The site on this DUF2577 domain-containing protein from Listeria poses a mixed chemical problem. Hydrophobic side chains on its strands and an adjoining loop lie among acidic residues and exposed backbone groups, so a binder has to cover nonpolar surface without leaving polar atoms buried and unpaired.

Target sequence: MRYEDINPAFDPLFENITTEQLHVIGVYAPETKVYISLNDGRRSSVTTDIGGLFEYDFETLNVGDVIKFSVKNGTTYDVFLEEKIRE

Starting minibinder, 79 residues: QSLDELKKEAAKFAIDIVKELGYNPSFILTADFTDKNGNKYEMKHKVSMDKDGEPIIEILLKDSNGKYIAFRVPLSYLQ

The predicted pose of the binder on its target:
């Protein structure tokens, strides 16, 4: 379900992100803006709802792509998950 | 049914499962969940930690239309 080297206690995702699973579903702190980048490119953002749900769709992904999920902290972005596309 | 009522029912269901296991689960659990009005969901839930290190349950429901609803509650919720 999730890769074995990922600690589920600190993982907002319920499914691995793959070249065939481009729809991201996760749970984080409620009403929080989550920033998402692909290979350190331009950040997109989504906002979690009252229950903490966020969803995001990638157009295409390749094995080796790196996705970072972060929250803004003043002028910096604190990464809380880094997902490397493995398959 | 209100979102708050659904949250309470889903949380009770998930918390009861976690307590029955007798340990702090490290992976995602899947179950069939039916609310008091007969609505059916696929539930996924896992134990996690909040920013203060307190144990929480993160719950993801998928309704019959494929729409997602999530909740985050402390393990002490409804005690």
């Amino acid at each position: 379900m999730r890769y074995e080297d990922i600690n589920p206690a600190f993982d907002p995702l319920f499914e691995n992100i793959t070249t065939e699973q481009l729809h991201v579903i996760g749970v984080y702190a409620p009403e929080t803006k989550v920033y998402i980048s692909l290979n350190d490119g331009r950040r997109s953002s989504v906002t979690t709802d009252i229950g903490g749900l966020f969803e995001y769709d990638f157009e295409t992904l390749n094995v080796g792509d790196v996705i970072k999920f972060s929250v803004k902290n003043g002028t910096t972005y604190d990464v809380f998950l880094e997902e490397k596309i493995r398959e | 049914q209100s979102l708050d009522e659904l949250k309470k029912e889903a949380a009770k269901f998930a918390i009861d499962i976690v307590k029955e296991l007798g340990y702090n689960p490290s992976f995602i659990l899947t179950a069939d969940f039916t609310d008091k009005n007969g609505n059916k969901y696929e539930m996924k839930h896992k134990v996690s930690m909040d920013k203060d290190g307190e144990p929480i349950i993160e719950i993801l429901l998928k309704d019959s239309n494929g729409k997602y609803i999530a909740f985050r509650v402390p393990l002490s919720y409804l005690q």

All structures and outcomes here are computational predictions, and none has been checked by experiment.

At the start, binder I28, K44, K46 and L60 gather around target F14, while binder E58, L60, Y68, A70 and R72 cover the strand patch formed by target I25, V27 and L53. Each mutant is made from the best design so far, called the baseline, and compared with it.

## Mutant 1: position 25

The predicted binding verdict on P to L at position 25 is much worse. The binder's loop proline has no consistent target contact, and with leucine no reliable complex emerges. Proline may help shape this loop, but the contacts do not explain the loss.

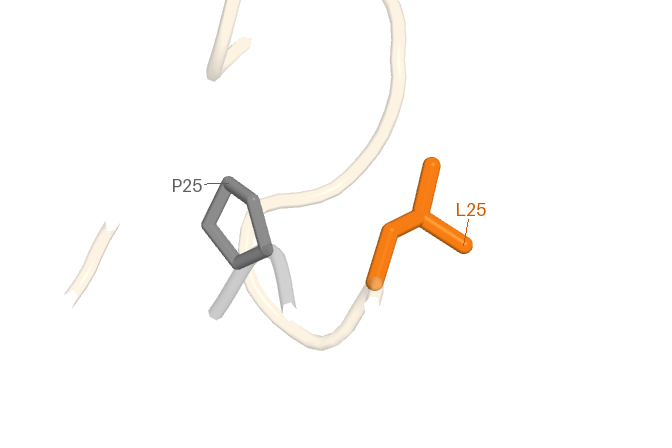
P to L at position 25, with the old side chain gray and the new one orange; target residues, blue in close-ups, are too distant to appear here. These views use one predicted model apiece and draw its polar contacts as dashes; the text goes by what most predictions agree on, which may be fewer bonds.

## Mutant 2: positions 26 and 71

With S to G at position 26 and F to T at position 71, the modelled grip on the target is tighter than before. Binder position 26 only grazes target P8 with either residue. On binder strand 4, F71 brushes target V27 and G51, whereas T71 brushes just G51. Elsewhere, binder I28 reaches target R2, binder S48 loses its hydrogen bond to the target A9 backbone, and binder R72 leaves target A29.

A more flexible loop or a smaller, strand-friendly side chain may help the binder settle, but neither mutation can be credited alone. Both enter the baseline.

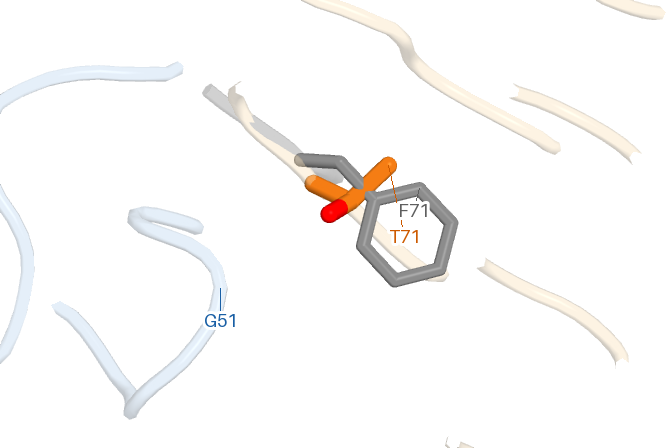
F to T at position 71, beside target G51.

## Mutant 3: position 48

With S to F at position 48, engagement with the target is predicted to fade sharply. The serine, on binder strand 2, lightly touches target P8 and A9. Phenylalanine rests against A9, but the backbone hydrogen bond between binder M49 and target A9 disappears, as does the bond from binder R72 to the target Y28 backbone. The ring probably props the chains apart where their backbones need to meet.

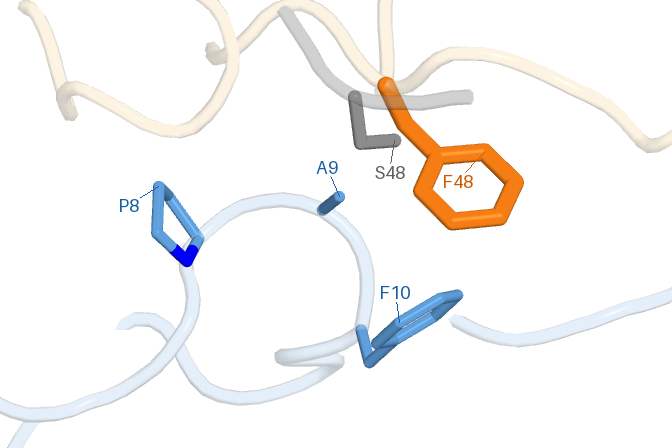
S to F at position 48, with target P8, A9 and F10.

## Mutant 4: position 68

If Y to E at position 68 is tested, it is expected to come out far behind the baseline. The tyrosine on binder strand 4 lies across target I25 and L53, and the glutamate mutant cannot be placed on the target with confidence. A likely reason is that a carboxylate is costly to strip of water and offers little cover to these hydrophobic side chains. Nearby target E55 may also repel it.

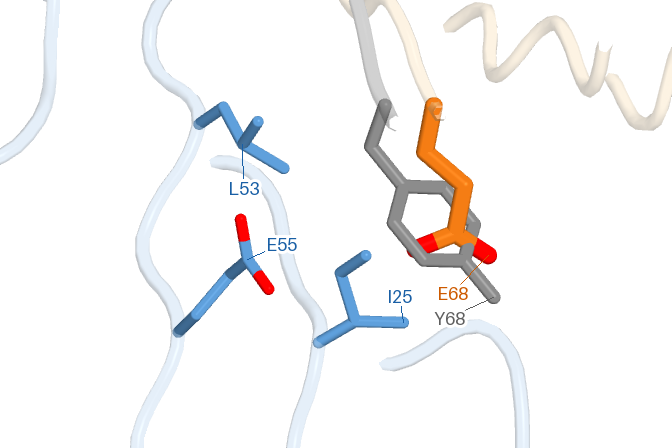
Y to E at position 68, with target I25, L53 and E55.

## Mutant 5: position 70

The mutant with A to V at position 70 is predicted to bind much less strongly than the baseline. The alanine methyl on binder strand 4 sits against target V27 and L53, whereas valine yields no dependable binding arrangement. Valine is hydrophobic like these partners, so the probable obstacle is a lack of room for its branches.

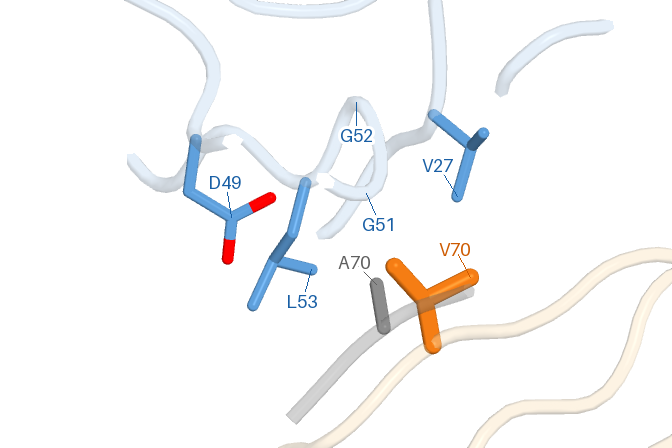
A to V at position 70, with target V27, G51, G52 and L53.

## Mutant 6: position 56

For I to V at position 56, the computed verdict is improved binding. Neither residue, on binder strand 3, keeps a contact with the target. Around it, binder E58 gains packing against target F14, and binder R72 regains target A29 while giving up its hydrogen bond to the target Y28 backbone. The effect appears indirect, perhaps because a shorter side chain lets the binder's sheet sit differently. V56 joins G26 and T71 in the baseline.

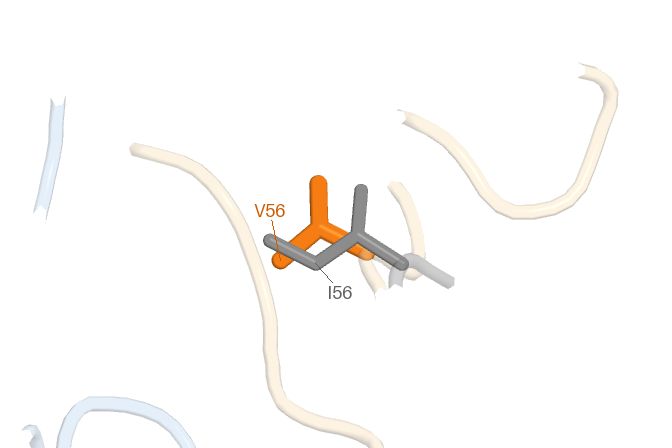
I to V at position 56, with no target residue near enough to draw.

## Mutant 7: positions 45 and 68

With H to V at position 45 and Y to I at position 68, the predicted grip is far looser than before. Binder H45, on strand 2, only skims target F14, while binder Y68 covers target I25 and L53. The mutant has no well-defined position on the target. Isoleucine may lack the reach and flat face of tyrosine, although the mutation at 45 could share the blame.

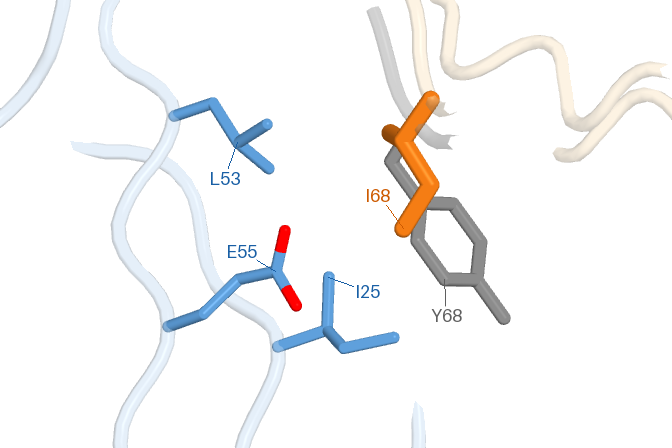
Y to I at position 68, with target I25, L53 and E55.

## Mutant 8: positions 48 and 72

With S to Y at position 48 and R to N at position 72, modelled engagement falls steeply. In the baseline, binder S48 lies close to target P8 and A9, and binder R72 stretches along target V27, Y28 and A29. No convincing complex forms after the change. Tyrosine may crowd the target loop, as phenylalanine seems to, and asparagine may be too short to replace arginine, but the two effects cannot be separated.

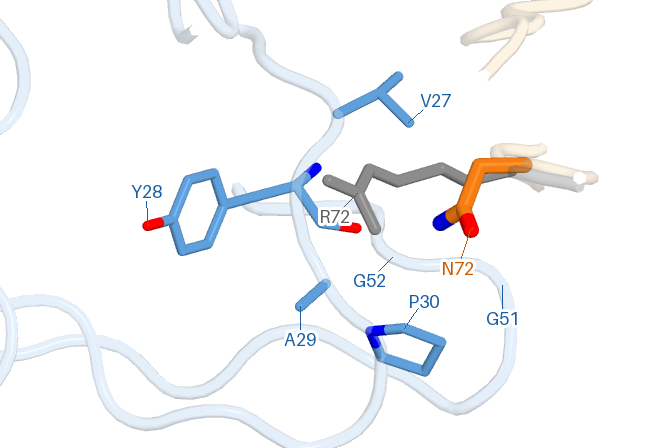
R to N at position 72, overlaid on the earlier design's pose, with target V27, Y28, A29, P30, G51 and G52.

## Mutant 9: position 70

In a test, A to T at position 70 would be expected to trail the baseline by a wide margin. Alanine's fit against target V27 and L53 gives way to an uncertain placement of the whole binder. Threonine branches like valine and adds a hydroxyl. Their shared result suggests that size or shape matters more here than polarity.

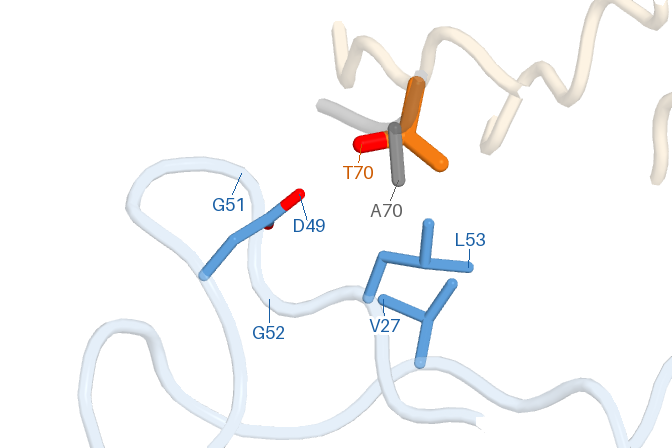
A to T at position 70, with target V27, G51, G52 and L53.

## Mutant 10: position 70

With A to L at position 70, computed binding is much weaker than the baseline's. Again no reliable complex replaces the one in which alanine meets target V27 and L53. Leucine branches farther from the backbone than valine or threonine, so moving the branch does not appear to help. Added volume is the simplest common explanation.

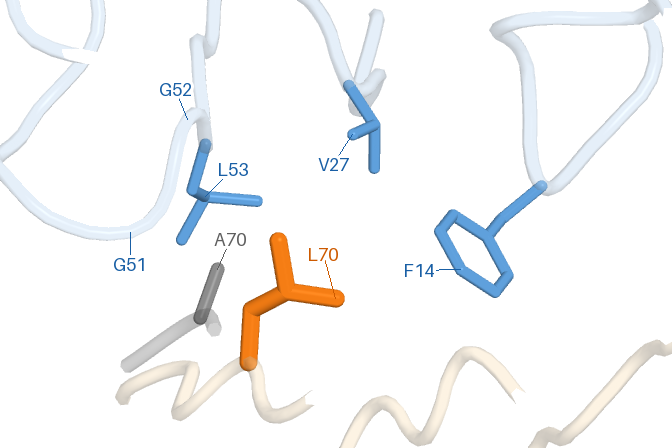
A to L at position 70, with target F14, V27, G51, G52 and L53.

## Mutant 11: position 46

The predicted verdict on K to R at position 46 is greatly worsened binding. The lysine on binder strand 2 hydrogen bonds to the backbone of target D11 and L13, forms a salt bridge with D11 and leans on target F14. Arginine keeps the D11 backbone bond and F14 contact and reaches target P12 and the V27 backbone, but loses the L13 bond and the salt bridge.

Binder R72 gains contacts with target Y28 and P30. However, binder M49 separates from target A9, binder E58 leaves target F14, and binder E42 comes near the like charge of target E15. The broad guanidinium group seems to unsettle a loop fit that suits lysine's compact tip, even though the charge is the same.

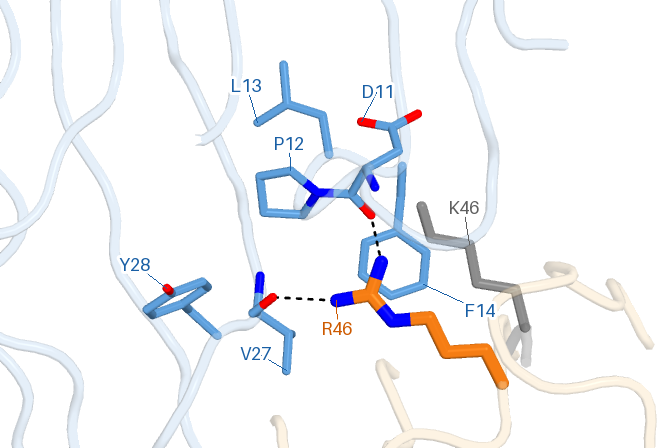
K to R at position 46, with target D11, P12, L13, F14, V27 and Y28.

## Mutant 12: position 68

With Y to R at position 68, the computed grip is much looser than before. Arginine still touches target I25 and adds a salt bridge to target E55, but abandons target L53. Binder L60 also loses target V27, while binder S48 gains a hydrogen bond to the target P8 backbone. The new polar contacts apparently cannot repay the lost hydrophobic cover, in keeping with the other replacements of this tyrosine.

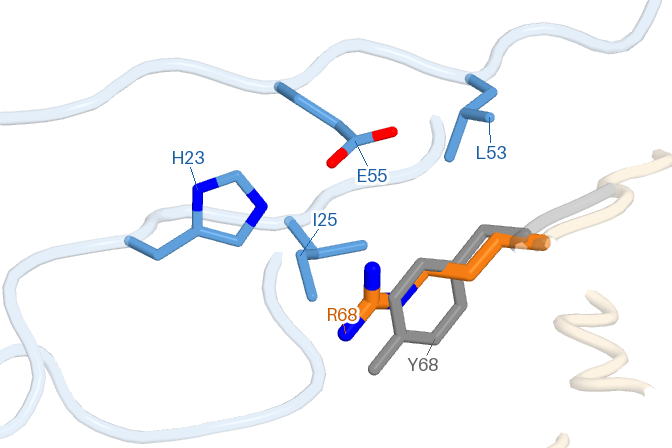
Y to R at position 68, with target H23, I25, L53 and E55.

## Mutant 13: position 25

With P to L at position 25, now made on the baseline carrying G26, V56 and T71, engagement is predicted to intensify. Proline here only grazes target P8, whereas leucine packs against it, although binder K46 loses its salt bridge to target D11.

The same mutation fares very poorly in the starting design, so its value depends on context. The neighbouring binder G26 may let the loop present leucine to the nonpolar ring of target P8, but the other accumulated mutations could also contribute. L25 is carried into the baseline.

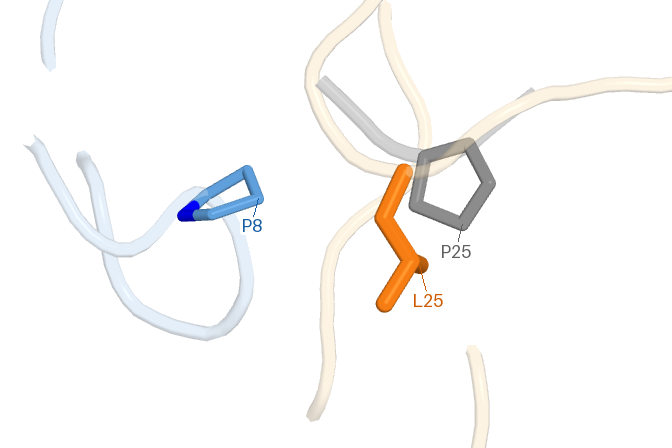
P to L at position 25, beside target P8.

## Mutant 14: positions 58 and 72

If E to K at position 58 and R to Q at position 72 are tested together, they are expected to come out about level with the baseline. On binder strand 3, E58 touches target F14 and V27; lysine drops F14, keeps V27 and hydrogen bonds to its backbone. Binder R72 lies along target V27, Y28 and A29 and pairs backbones with target G51; glutamine instead touches target P30 and bonds to the Y28 and G51 backbones.

Binder I28 and M49 pick up target R2 and F10 respectively, and binder K46 recovers its salt bridge with target D11. Gains and losses seem to cancel, and the baseline keeps E58 and R72.

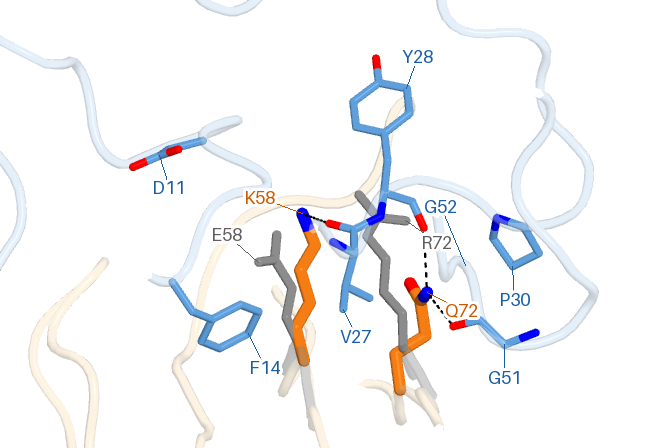
E to K at position 58 and R to Q at position 72, with target F14, V27, Y28, P30 and G51.

## Mutant 15: positions 25 and 28

The mutant with L to M at position 25 and I to V at position 28 is modelled as binding far less strongly than the baseline. In the binder loop, methionine retains target P8 and adds target A9, and valine still meets target F14. Binder E58, however, loses F14. These modest shifts do not explain so large a drop. Methionine's flexibility or valine's smaller surface could contribute, but neither is tested alone.

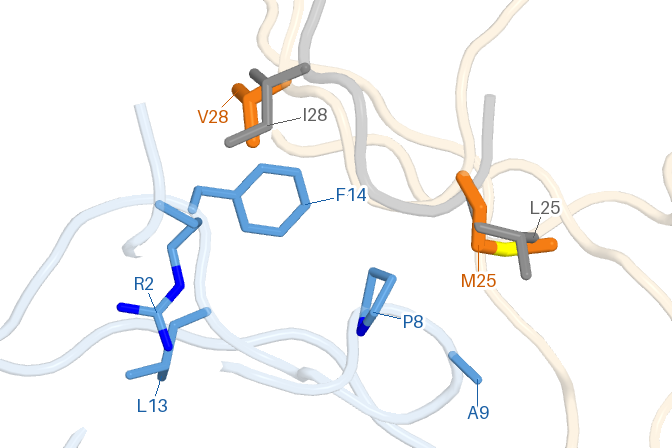
L to M at position 25 and I to V at position 28, with target R2, P8, A9, L13 and F14.

## Mutant 16: position 70

For A to R at position 70, the modelled verdict is much worse binding. Where alanine nestles against target V27 and L53, arginine leaves the binder without a credible docking position. It brings both bulk and charge to a nonpolar spot, and its result fits the inference that little more than a methyl group can sit here.

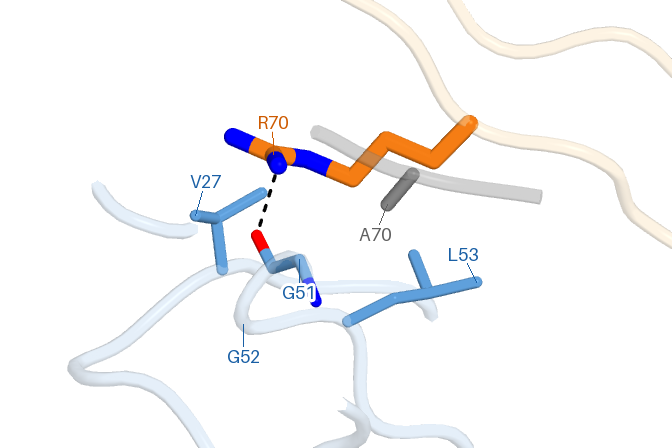
A to R at position 70, with target V27, G51, G52 and L53.

## Mutant 17: position 46

With K to L at position 46, the expected grip is far looser than before. Binder K46 bonds to the backbone of target D11 and L13 and rests on target F14, while the leucine mutant has no trustworthy bound structure. Leucine could offer F14 a nonpolar surface, but its side chain cannot donate hydrogen bonds. Together with the arginine result, this suggests that the target loop needs a donor of lysine's particular length and shape.

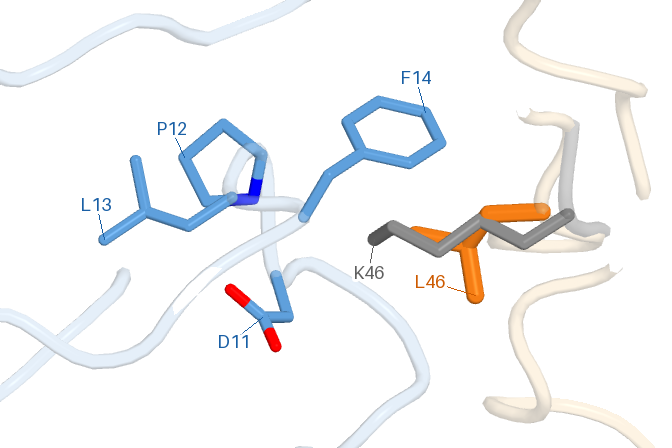
K to L at position 46, overlaid on the earlier design's pose, with target D11, P12, L13 and F14.

## The best design and what the target favors

Mutant 13 ranks highest, with a confidently modelled interface and predicted binding far better than the start's. It carries P to L at position 25, S to G at position 26, I to V at position 56 and F to T at position 71.

Final sequence: QSLDELKKEAAKFAIDIVKELGYNLGFILTADFTDKNGNKYEMKHKVSMDKDGEPVIEILLKDSNGKYIATRVPLSYLQ

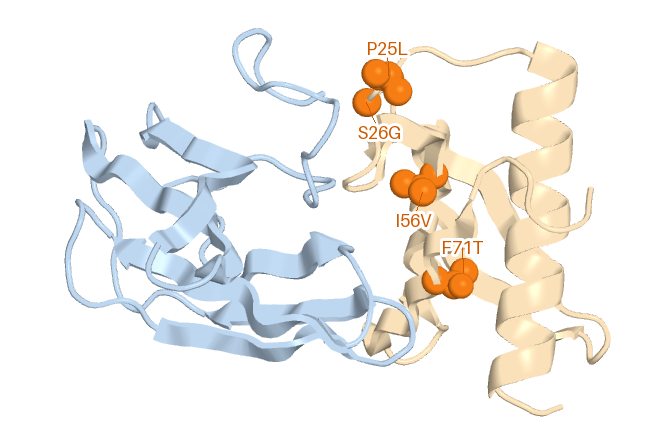
The whole final complex, with the target pale blue, the binder pale orange and the side chains that differ from the start as orange spheres.

Against the target's strands, the predictions favor a close nonpolar fit: tyrosine at binder position 68 over target I25 and L53, and alanine at binder position 70 against target V27 and L53. Against the target loop, they favor lysine at binder position 46 for the D11 and L13 backbone, and a small residue at 48, which appears to let binder M49 pair backbones with target A9. Leucine at binder position 25 helps cover target P8, though that benefit is seen only alongside binder G26, V56 and T71.

Binder I28, K44, E58 and L60 complete the packing around target F14, with K44 also forming a salt bridge to target E15, and the backbones of binder T71 and R72 bond to target G51. None of these side chains is varied alone, so their requirements are less certain, although binder positions 58 and 72 accept lysine and glutamine as a pair.

In the binder, the predictions argue against enlarging A70, placing an aromatic ring at 48, exchanging Y68 for a charged residue, or replacing K46, even with arginine. They favor preserving hydrophobic cover and close backbone pairing over adding new contacts at their expense.